The target is a DUF2794 domain-containing protein from Alphaproteobacteria.

Target sequence: MSDTDPIYAAARGAELVRFPVAAKERISFDRQELREIFNLYGRKVVSGEWRDYALDFLKDRAVFSVFRRASEMPLYRIVKDPALARRQGTYAVITATGLVVKRGHELRNVLRVLDKPRLLVN

Starting nanobody, numbered sequentially along the chain: QVQLVESGGGLVQAGGSLRLSCAASGFTFSDYNMAWFRRAPGKEREFVAAIFSIVVFTFYTDSVKGRFTISRDHAKNTVSLQMNSLRPEDTAVYYCAALSVLRNKWSEADYWGQGTRVTVSA

Predicted complex (target, then binder):
């Protein structure tokens, strides 16, 4: 198995979708949501905890998956599910095994479970 | 036909500056995050800096933070790396890379340039 083959096959279960391709038929992250996610991602990549990511826009949810390596299971998934907006909350952080670590109505608050309060120092 | 063409490398004394440029063609520039990697003799290619397409976000490996600045010009389809306060350990071949905003795998970028050599003398 080469480094270039099976990762893409396993990771491409969700189709590669260009922005803004499926505004009405698929759920996506908006600009502010992506900014929050990528701020966290950037810190984790610099620290060496995370490396690769995938974005999946599905009919009922948007998913940001983060990996140490794309050939492995995702470390976490950040999920936007609008159907839960008036219930347990739109956003969740989910582990590789499917455990919901945090769900809530505010993405920033949900993402805090993956990061330290270092961003609040300055 | 996709091309990433680096330029701006050369020989420079420690403490000096260089500006690398990467001209991109053959793909929709806004669909890709852009990055610089480098490979020192006898070492593996390592991440240097990235600039994201969807959001205004940059990040850097720790050893270059504060000294290097990545920027991109969407009108000219170019990405640049301003390298200041160069050190001998910055000596490497520098590669421009394009990574899909939907499937970002740092070790397996979709497109790579051929590289431009930077040599920093003591």
């Amino acid at each position: 198995m080469s480094d270039t083959d099976p990762i893409y096959a396993a990771a491409r279960g969700a189709e590669l979708v260009r922005f803004p391709v499926a505004a009405k038929e698929r759920i996506s992250f908006d600009r502010q949501e992506l900014r929050e996610i990528f701020n966290l991602y950037g810190r984790k990549v610099v620290s060496g905890e995370w490396r690769d990511y995938a974005l999946d826009f599905l009919k009922d949810r948007a998913v940001f998956s983060v990996f140490r390596r794309a050939s492995e299971m995702p470390l976490y998934r950040i999920v936007k599910d609008p159907a839960l907006a008036r219930r347990q909350g739109t956003y969740a952080v989910i582990t590789a095994t499917g455990l919901v670590v945090k769900r809530g109505h505010e993405l920033r608050n949900v993402l805090r479970v993956l990061d330290k309060p270092r961003l609040l120092v300055n | 036909q996709v091309q990433l063409v680096e330029s701006g490398g050369g020989l420079v004394q420690a403490g000096g500056s260089l500006r690398l440029s990467c001209a991109a063609s053959g793909f929709t520039f806004s669909d890709y995050n852009m990055a610089w990697f480098r490979r020192a003799p006898g070492k593996e290619r390592e991440f240097v800096a990235a600039i994201f397409s969807i959001v205004v976000f940059t990040f850097y490996t720790d050893s270059v933070k504060g000294r290097f600045t990545i920027s991109r010009d969407h009108a000219k389809n170019t990405v640049s790396l301003q390298m200041n306060s160069l050190r001998p350990e910055d000596t490497a071949v520098y590669y421009c890379a394009a990574l899909s905003v939907l499937r970002n795998k740092w070790s397996e970028a979709d497109y790579w340039g051929q590289g431009t050599r930077v040599t920093v003398s003591a």

Nothing here was measured: the structures and outcomes alike are computed predictions.

## Candidate 1: I54S/S100M/E108N

The I54S/S100M/E108N form is predicted to perform far worse than the starting design, our first reference. In that design, I54 in CDR2 rests against the target's F19 and L34, while in CDR3 S100 grazes target Y53 and E108 has no lasting contact. The variant cannot be placed reliably on the target. Putting polar serine at a hydrophobic contact is a plausible cause, though the other changes may share the blame.

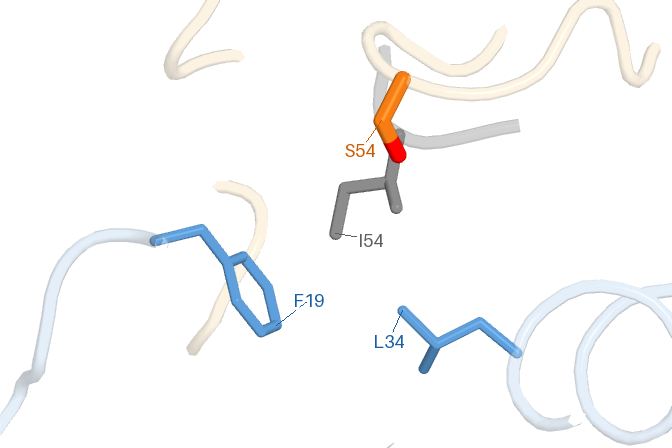
I54S laid onto the reference pose, with the old side chain gray, the new one orange and target F19 and L34 blue. The close-ups each come from a single predicted structure, whose polar contacts are dashed; the text follows the consensus of the predictions, so the two can differ.

## Candidate 2: N104Q

The N104Q variant loses predicted affinity. N104 in CDR3 lies against Y53 on a target strand, and their backbones share a hydrogen bond. Glutamine keeps these contacts and adds a hydrogen bond to Y53, but the binder shifts, suggesting that the longer side chain fits less comfortably.

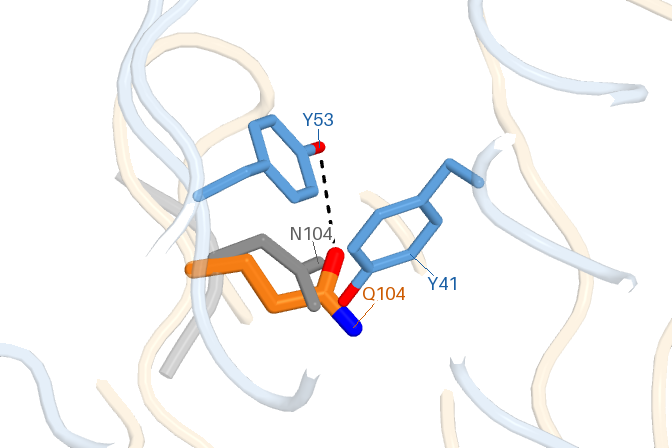
N104Q beside target Y41 and Y53.

## Candidate 3: N33V/R103S/K105H

The N33V/R103S/K105H changes seem to hurt modelled binding badly. In the reference, N33 in CDR1 hydrogen-bonds to target Y53. In CDR3, R103 touches target A54 and forms a salt bridge with D56, while K105 lies against target D52 and A70. Valine lacks a polar side chain and serine lacks a charge, so lost polar contacts may explain why no dependable binding arrangement emerges.

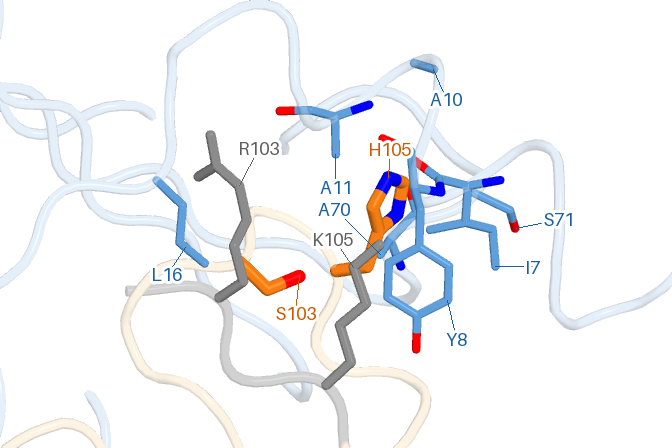
R103S and K105H laid onto the reference pose, near target residues including Y8, L16 and A70.

## Candidate 4: I54M/L102N/K105W

In a word, the prediction for I54M/L102N/K105W is neutral. M54 keeps contact with target L34 but loses F19. In CDR3, N102 retains the backbone hydrogen bond to target L55 without leucine's packing there, and W105 gives up target D52 while keeping A70 and reaching Y53, A54 and F67. Gains and losses may cancel, and the reference stays as it is.

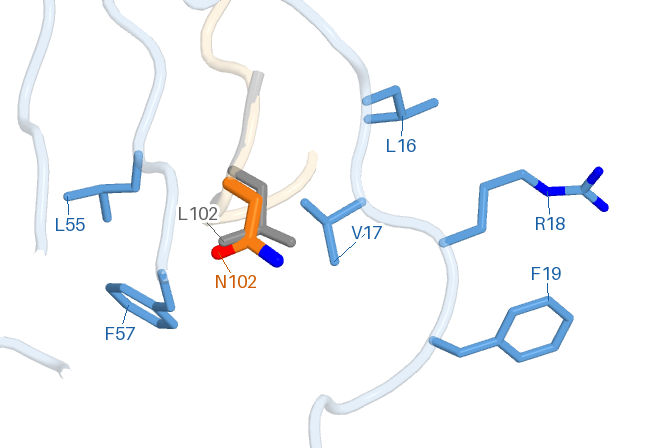
L102N among target residues including F19, L55 and F57.

## Candidate 5: K105R

Against the target, the K105R form is expected to perform on a par with the reference. Arginine preserves the positive charge and the contact with target A70, but leaves D52. As the binder shifts, its F52 loses target Y53, its F57 loses target F38, and its S107 loses a hydrogen bond to target R51. The contacts do not explain why these losses cost so little.

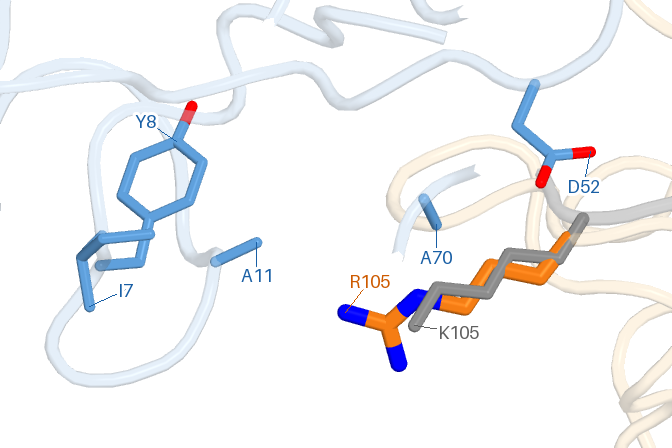
K105R with nearby target residues, including D52 and A70.

## Candidate 6: I54L

The I54L variant gains predicted affinity and becomes the reference. Leucine stays against L34 on the target helix but no longer touches F19, so added contacts do not account for the gain. Leucine is the same size as isoleucine but branches farther from the backbone, a shape that may sit more easily here.

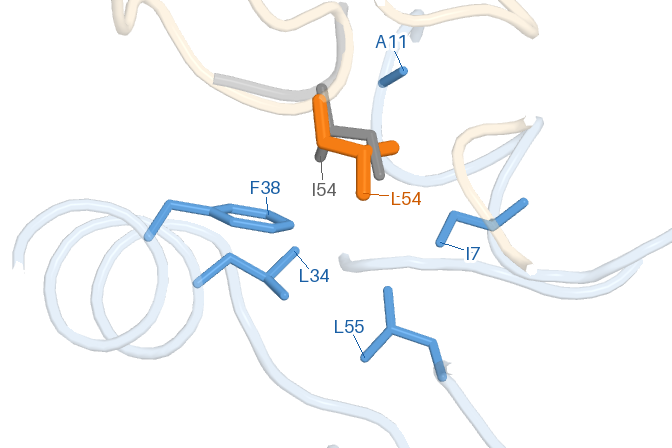
I54L near target L34, F38 and L55, with the old binder laid onto the new pose.

## Candidate 7: F59H

The F59H change seems to hurt predicted binding severely. F59 in CDR2 covers G42 and V45 on the target helix, and with histidine the binder has no reliable placement. Glycine leaves room for a ring to lie close to a helix, and the smaller, more polar histidine probably suits this nonpolar patch poorly.

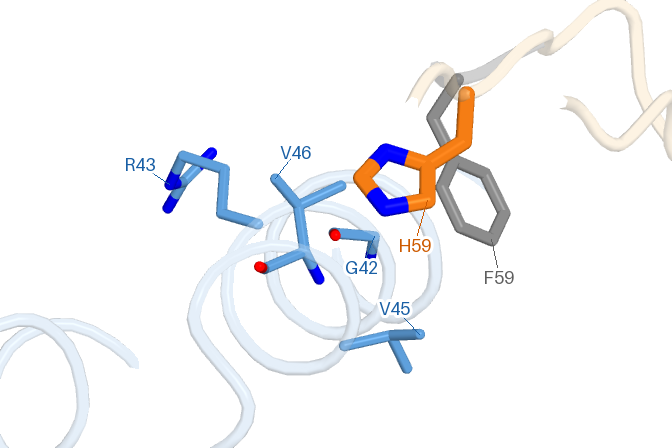
F59H laid onto the reference pose, beside target G42, R43, V45 and V46.

## Candidate 8: W106Y

Summed up in a word, the computed effect of W106Y is neutral. W106 in CDR3 lies against target R51 and hydrogen-bonds to Y41 and the R51 backbone, while its own backbone bonds to target D52. Tyrosine keeps the R51 packing and the D52 bond, and trades the other hydrogen bonds for packing against Y41. Binder V55 also loses touch with target L34. Tryptophan's side-chain hydrogen bonding appears replaceable, but the change is not kept.

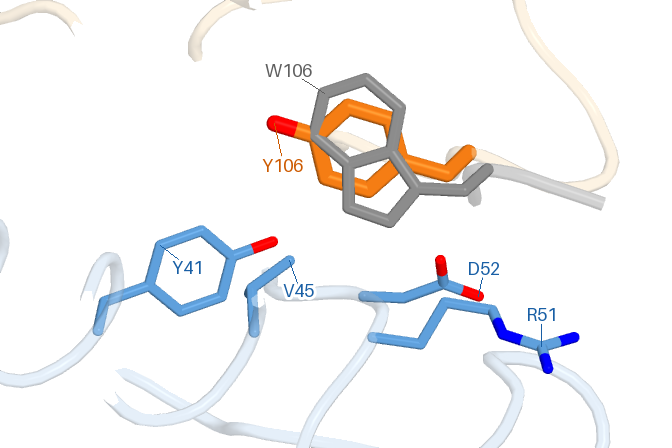
W106Y among target Y41, V45, R51 and D52.

## Candidate 9: S30R/D31I/N104D

The S30R/D31I/N104D form is predicted to perform far worse than the reference. Before the changes, S30 in CDR1 brushes target R12 and its neighbour D31 forms a salt bridge with it. The variant removes that bridge, sets a positive charge near the arginine, and puts a negative one where N104 meets target Y53. Any of these could be why it finds no convincing position on the target.

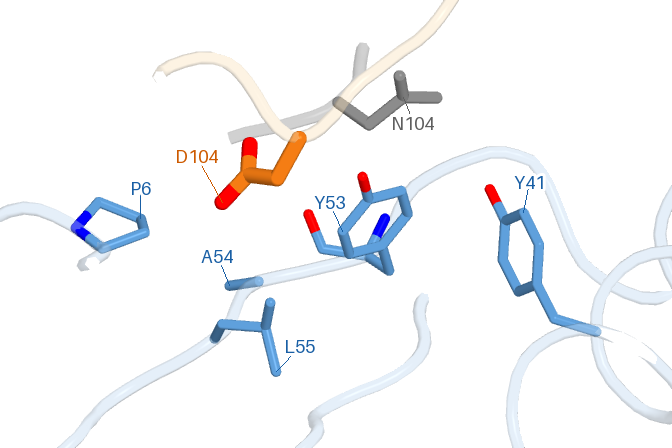
N104D with target residues including Y41, Y53 and L55.

## Candidate 10: D31Y/F57N/R103H

The D31Y/F57N/R103H variant loses a great deal of predicted affinity. Y31 exchanges the salt bridge to target R12 for contact with V17. Binder F57 in CDR2 spans target F38, N39 and G42, whereas asparagine only hydrogen-bonds to N39. H103 still touches target A54 but loses the D56 salt bridge and a hydrogen bond to the L55 backbone. The binder also moves, taking its F59 off target V45. Lost charge pairing and lost aromatic packing may both contribute.

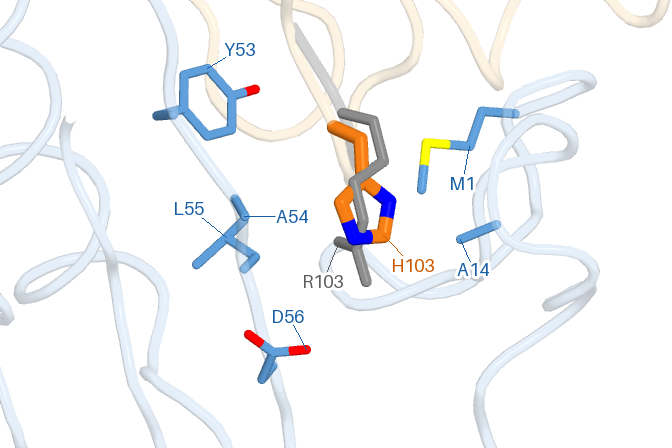
R103H near target Y53, A54, L55 and D56.

## Candidate 11: L54V

The L54V change seems to hurt modelled binding. Where leucine sits firmly against target L34, valine only skims it, and the binder shifts. Valine is still hydrophobic but is a carbon shorter, which suggests that this position also needs reach.

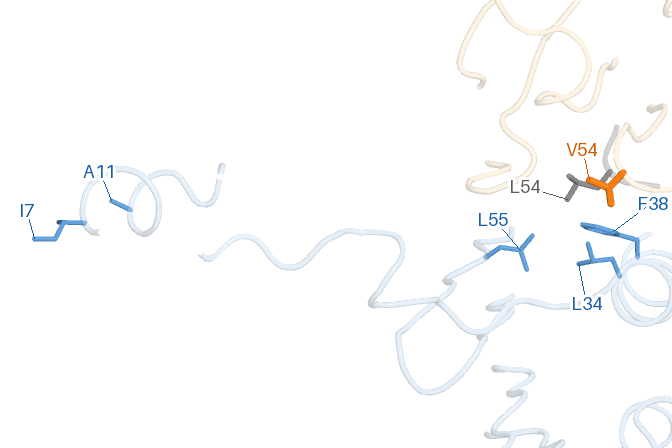
L54V facing target L34, F38 and L55.

## Candidate 12: D31E

For D31E, the one-word prediction is neutral. Glutamate keeps the negative charge, yet the binder moves and the salt bridge to target R12 disappears, with no steady contact replacing it. That bridge therefore seems to contribute little, as is common for charge pairs exposed to water.

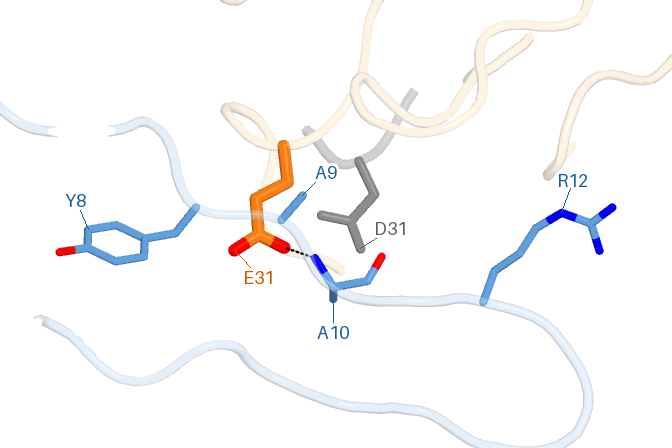
D31E near target Y8, A9, A10 and R12.

## Candidate 13: N104S

Against the target, the N104S form is expected to perform far worse than the reference. Like glutamine, serine retains the backbone pairing and packing with target Y53 and adds a hydrogen bond to it, so the contacts do not explain the drop. With both a longer and a shorter polar residue faring worse, asparagine's particular geometry appears to matter.

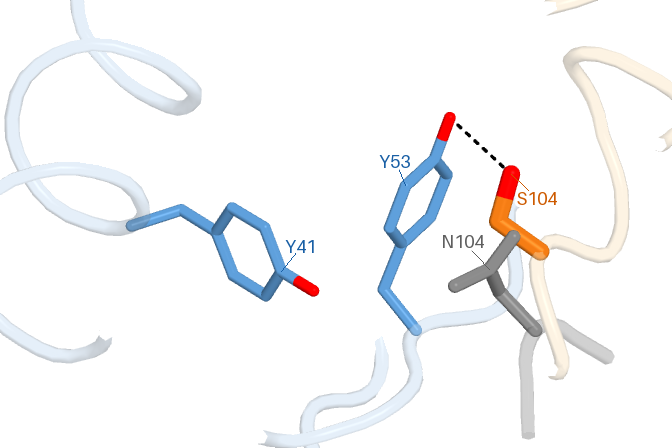
N104S beside target Y41 and Y53.

## Candidate 14: V55T

The V55T variant loses computed affinity. V55 in CDR2 nestles against L34, R35 and F38 on the target helix, and threonine keeps only F38. The binder shifts and its L102 gains contact with target L55, which does not make up the difference. Threonine has nearly valine's shape, so the likely problem is a hydroxyl where a methyl met nonpolar surface.

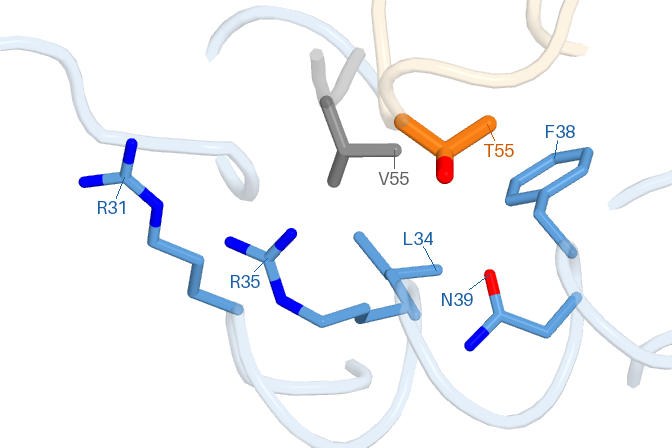
V55T among target R31, L34, R35, F38 and N39.

## Candidate 15: S30E/Y32F/A109P

The S30E/Y32F/A109P changes seem to help predicted binding, and they join I54L in the reference. Position 30 loses its faint contact with target R12, and neither position 32 in CDR1 nor 109 in CDR3 touches the target steadily before or after. The binder shifts, but direct contacts offer no explanation. An effect on loop shape is possible, though no single change can be credited.

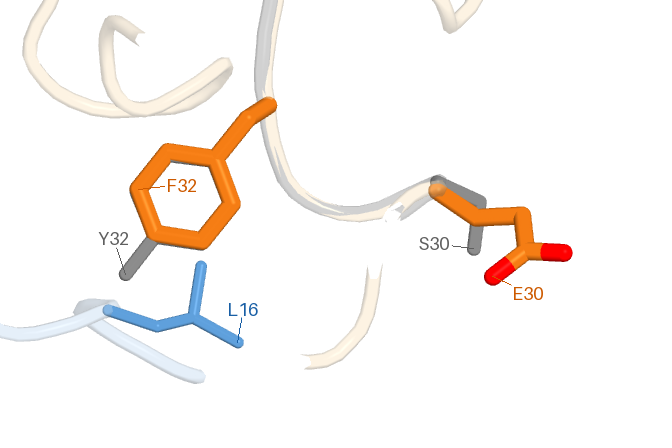
S30E and Y32F with target L16, the old binder laid onto the new pose.

## Candidate 16: P109Y

In a word, P109Y is predicted to be worse. Neither residue makes a lasting contact with the target. The binder shifts, bringing its V55 against target R31 and its F59 against target G42, yet still ranks lower. Proline restricts the backbone, so it may hold CDR3 in a useful shape that tyrosine does not.

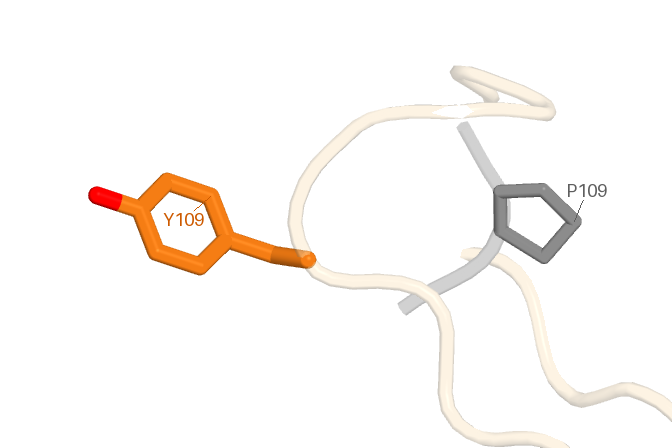
P109Y with the old binder laid onto the new pose and no target residue close enough to draw.

## Candidate 17: W106L

The W106L form is predicted to perform far better than the reference and takes its place. Leucine gives up tryptophan's side-chain hydrogen bonding and fits against target Y41, V45 and R51, while its backbone bonds to R51 and D52. The binder resettles, with its V55 reaching target R31 and its F59 gaining target Y41 and G42. Since tyrosine makes little difference in an earlier background, a compact aliphatic side chain may be what lets the binder sit closer to the helix.

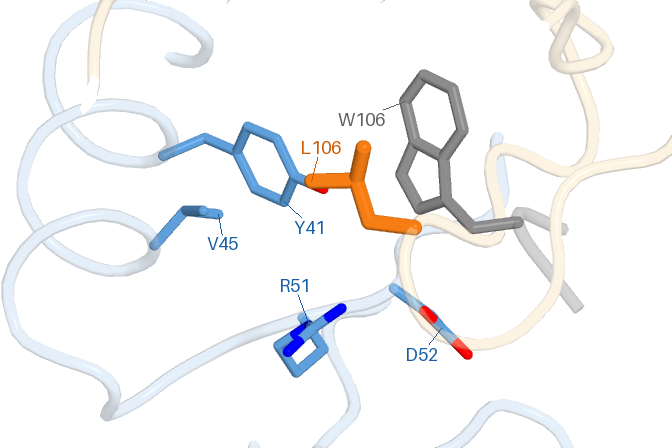
W106L among target Y41, V45, R51 and D52.

## Candidate 18: V101E

The V101E variant keeps its predicted affinity and is not carried forward. This CDR3 position hydrogen-bonds to target Y53 through its backbone, which glutamate also does. The new side chain forms a salt bridge with target R12, and binder L102 gains contact with target L55. As with D31E, pairing with that arginine seems to matter little.

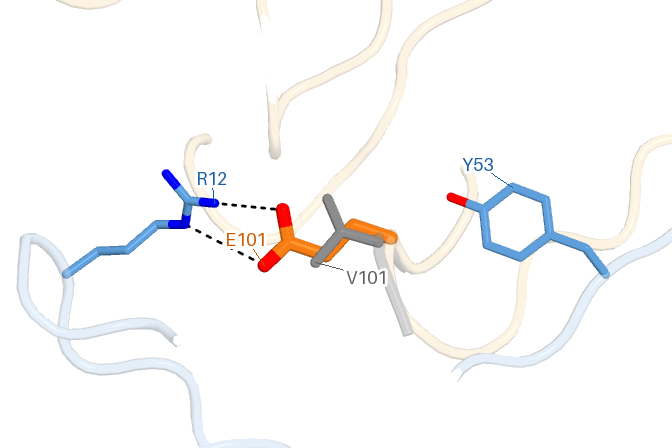
V101E with target R12 and Y53.

## What this target wants from a binder

The best design overall is S30E/Y32F/I54L/W106L/A109P, which has a confidently modelled interface and is predicted to bind far better than the start.

Final sequence: QVQLVESGGGLVQAGGSLRLSCAASGFTFEDFNMAWFRRAPGKEREFVAAIFSLVVFTFYTDSVKGRFTISRDHAKNTVSLQMNSLRPEDTAVYYCAALSVLRNKLSEPDYWGQGTRVTVSA

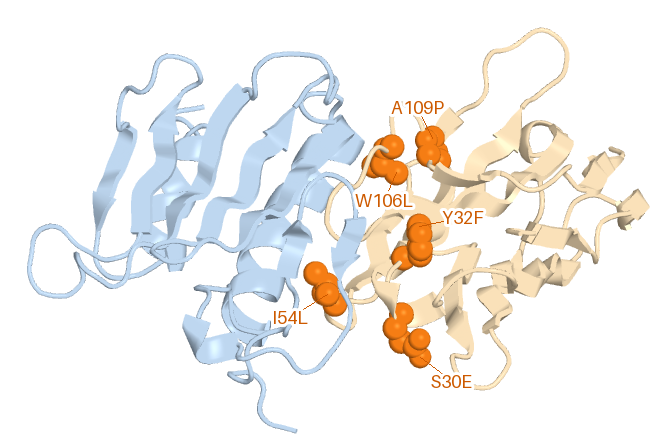
The final complex, with the target pale blue, the binder pale orange and the side chains that differ from the start as orange spheres.

The predictions favor a hydrophobic CDR2 against the target helix from R31 to V45. Binder F52, L54, V55, F57 and F59 make this surface. Single changes support leucine at 54, valine at 55 and phenylalanine at 59, while the case for the rings at 52 and 57 rests mainly on their contacts.

Along the target strand from R51 to F57, the predictions favor a CDR3 that pairs backbone to backbone through L102 and N104. Asparagine is preferred at 104, where it also hydrogen-bonds to target Y41 in the final design, and leucine at 106, where it spans helix and strand. Binder N33 and R103 supply polar contacts to target Y53 and D56 that look worth keeping, although neither is tested alone. Proline is preferred to tyrosine at 109 despite making no steady contact.

Binder positions 31, 101 and 105 tolerate the single changes tried, and a salt bridge to target R12 brings no clear predicted benefit. The changes to avoid are a shorter side chain at 54, more polar ones at 55 or 59, and replacing N104, even with a residue that adds a hydrogen bond.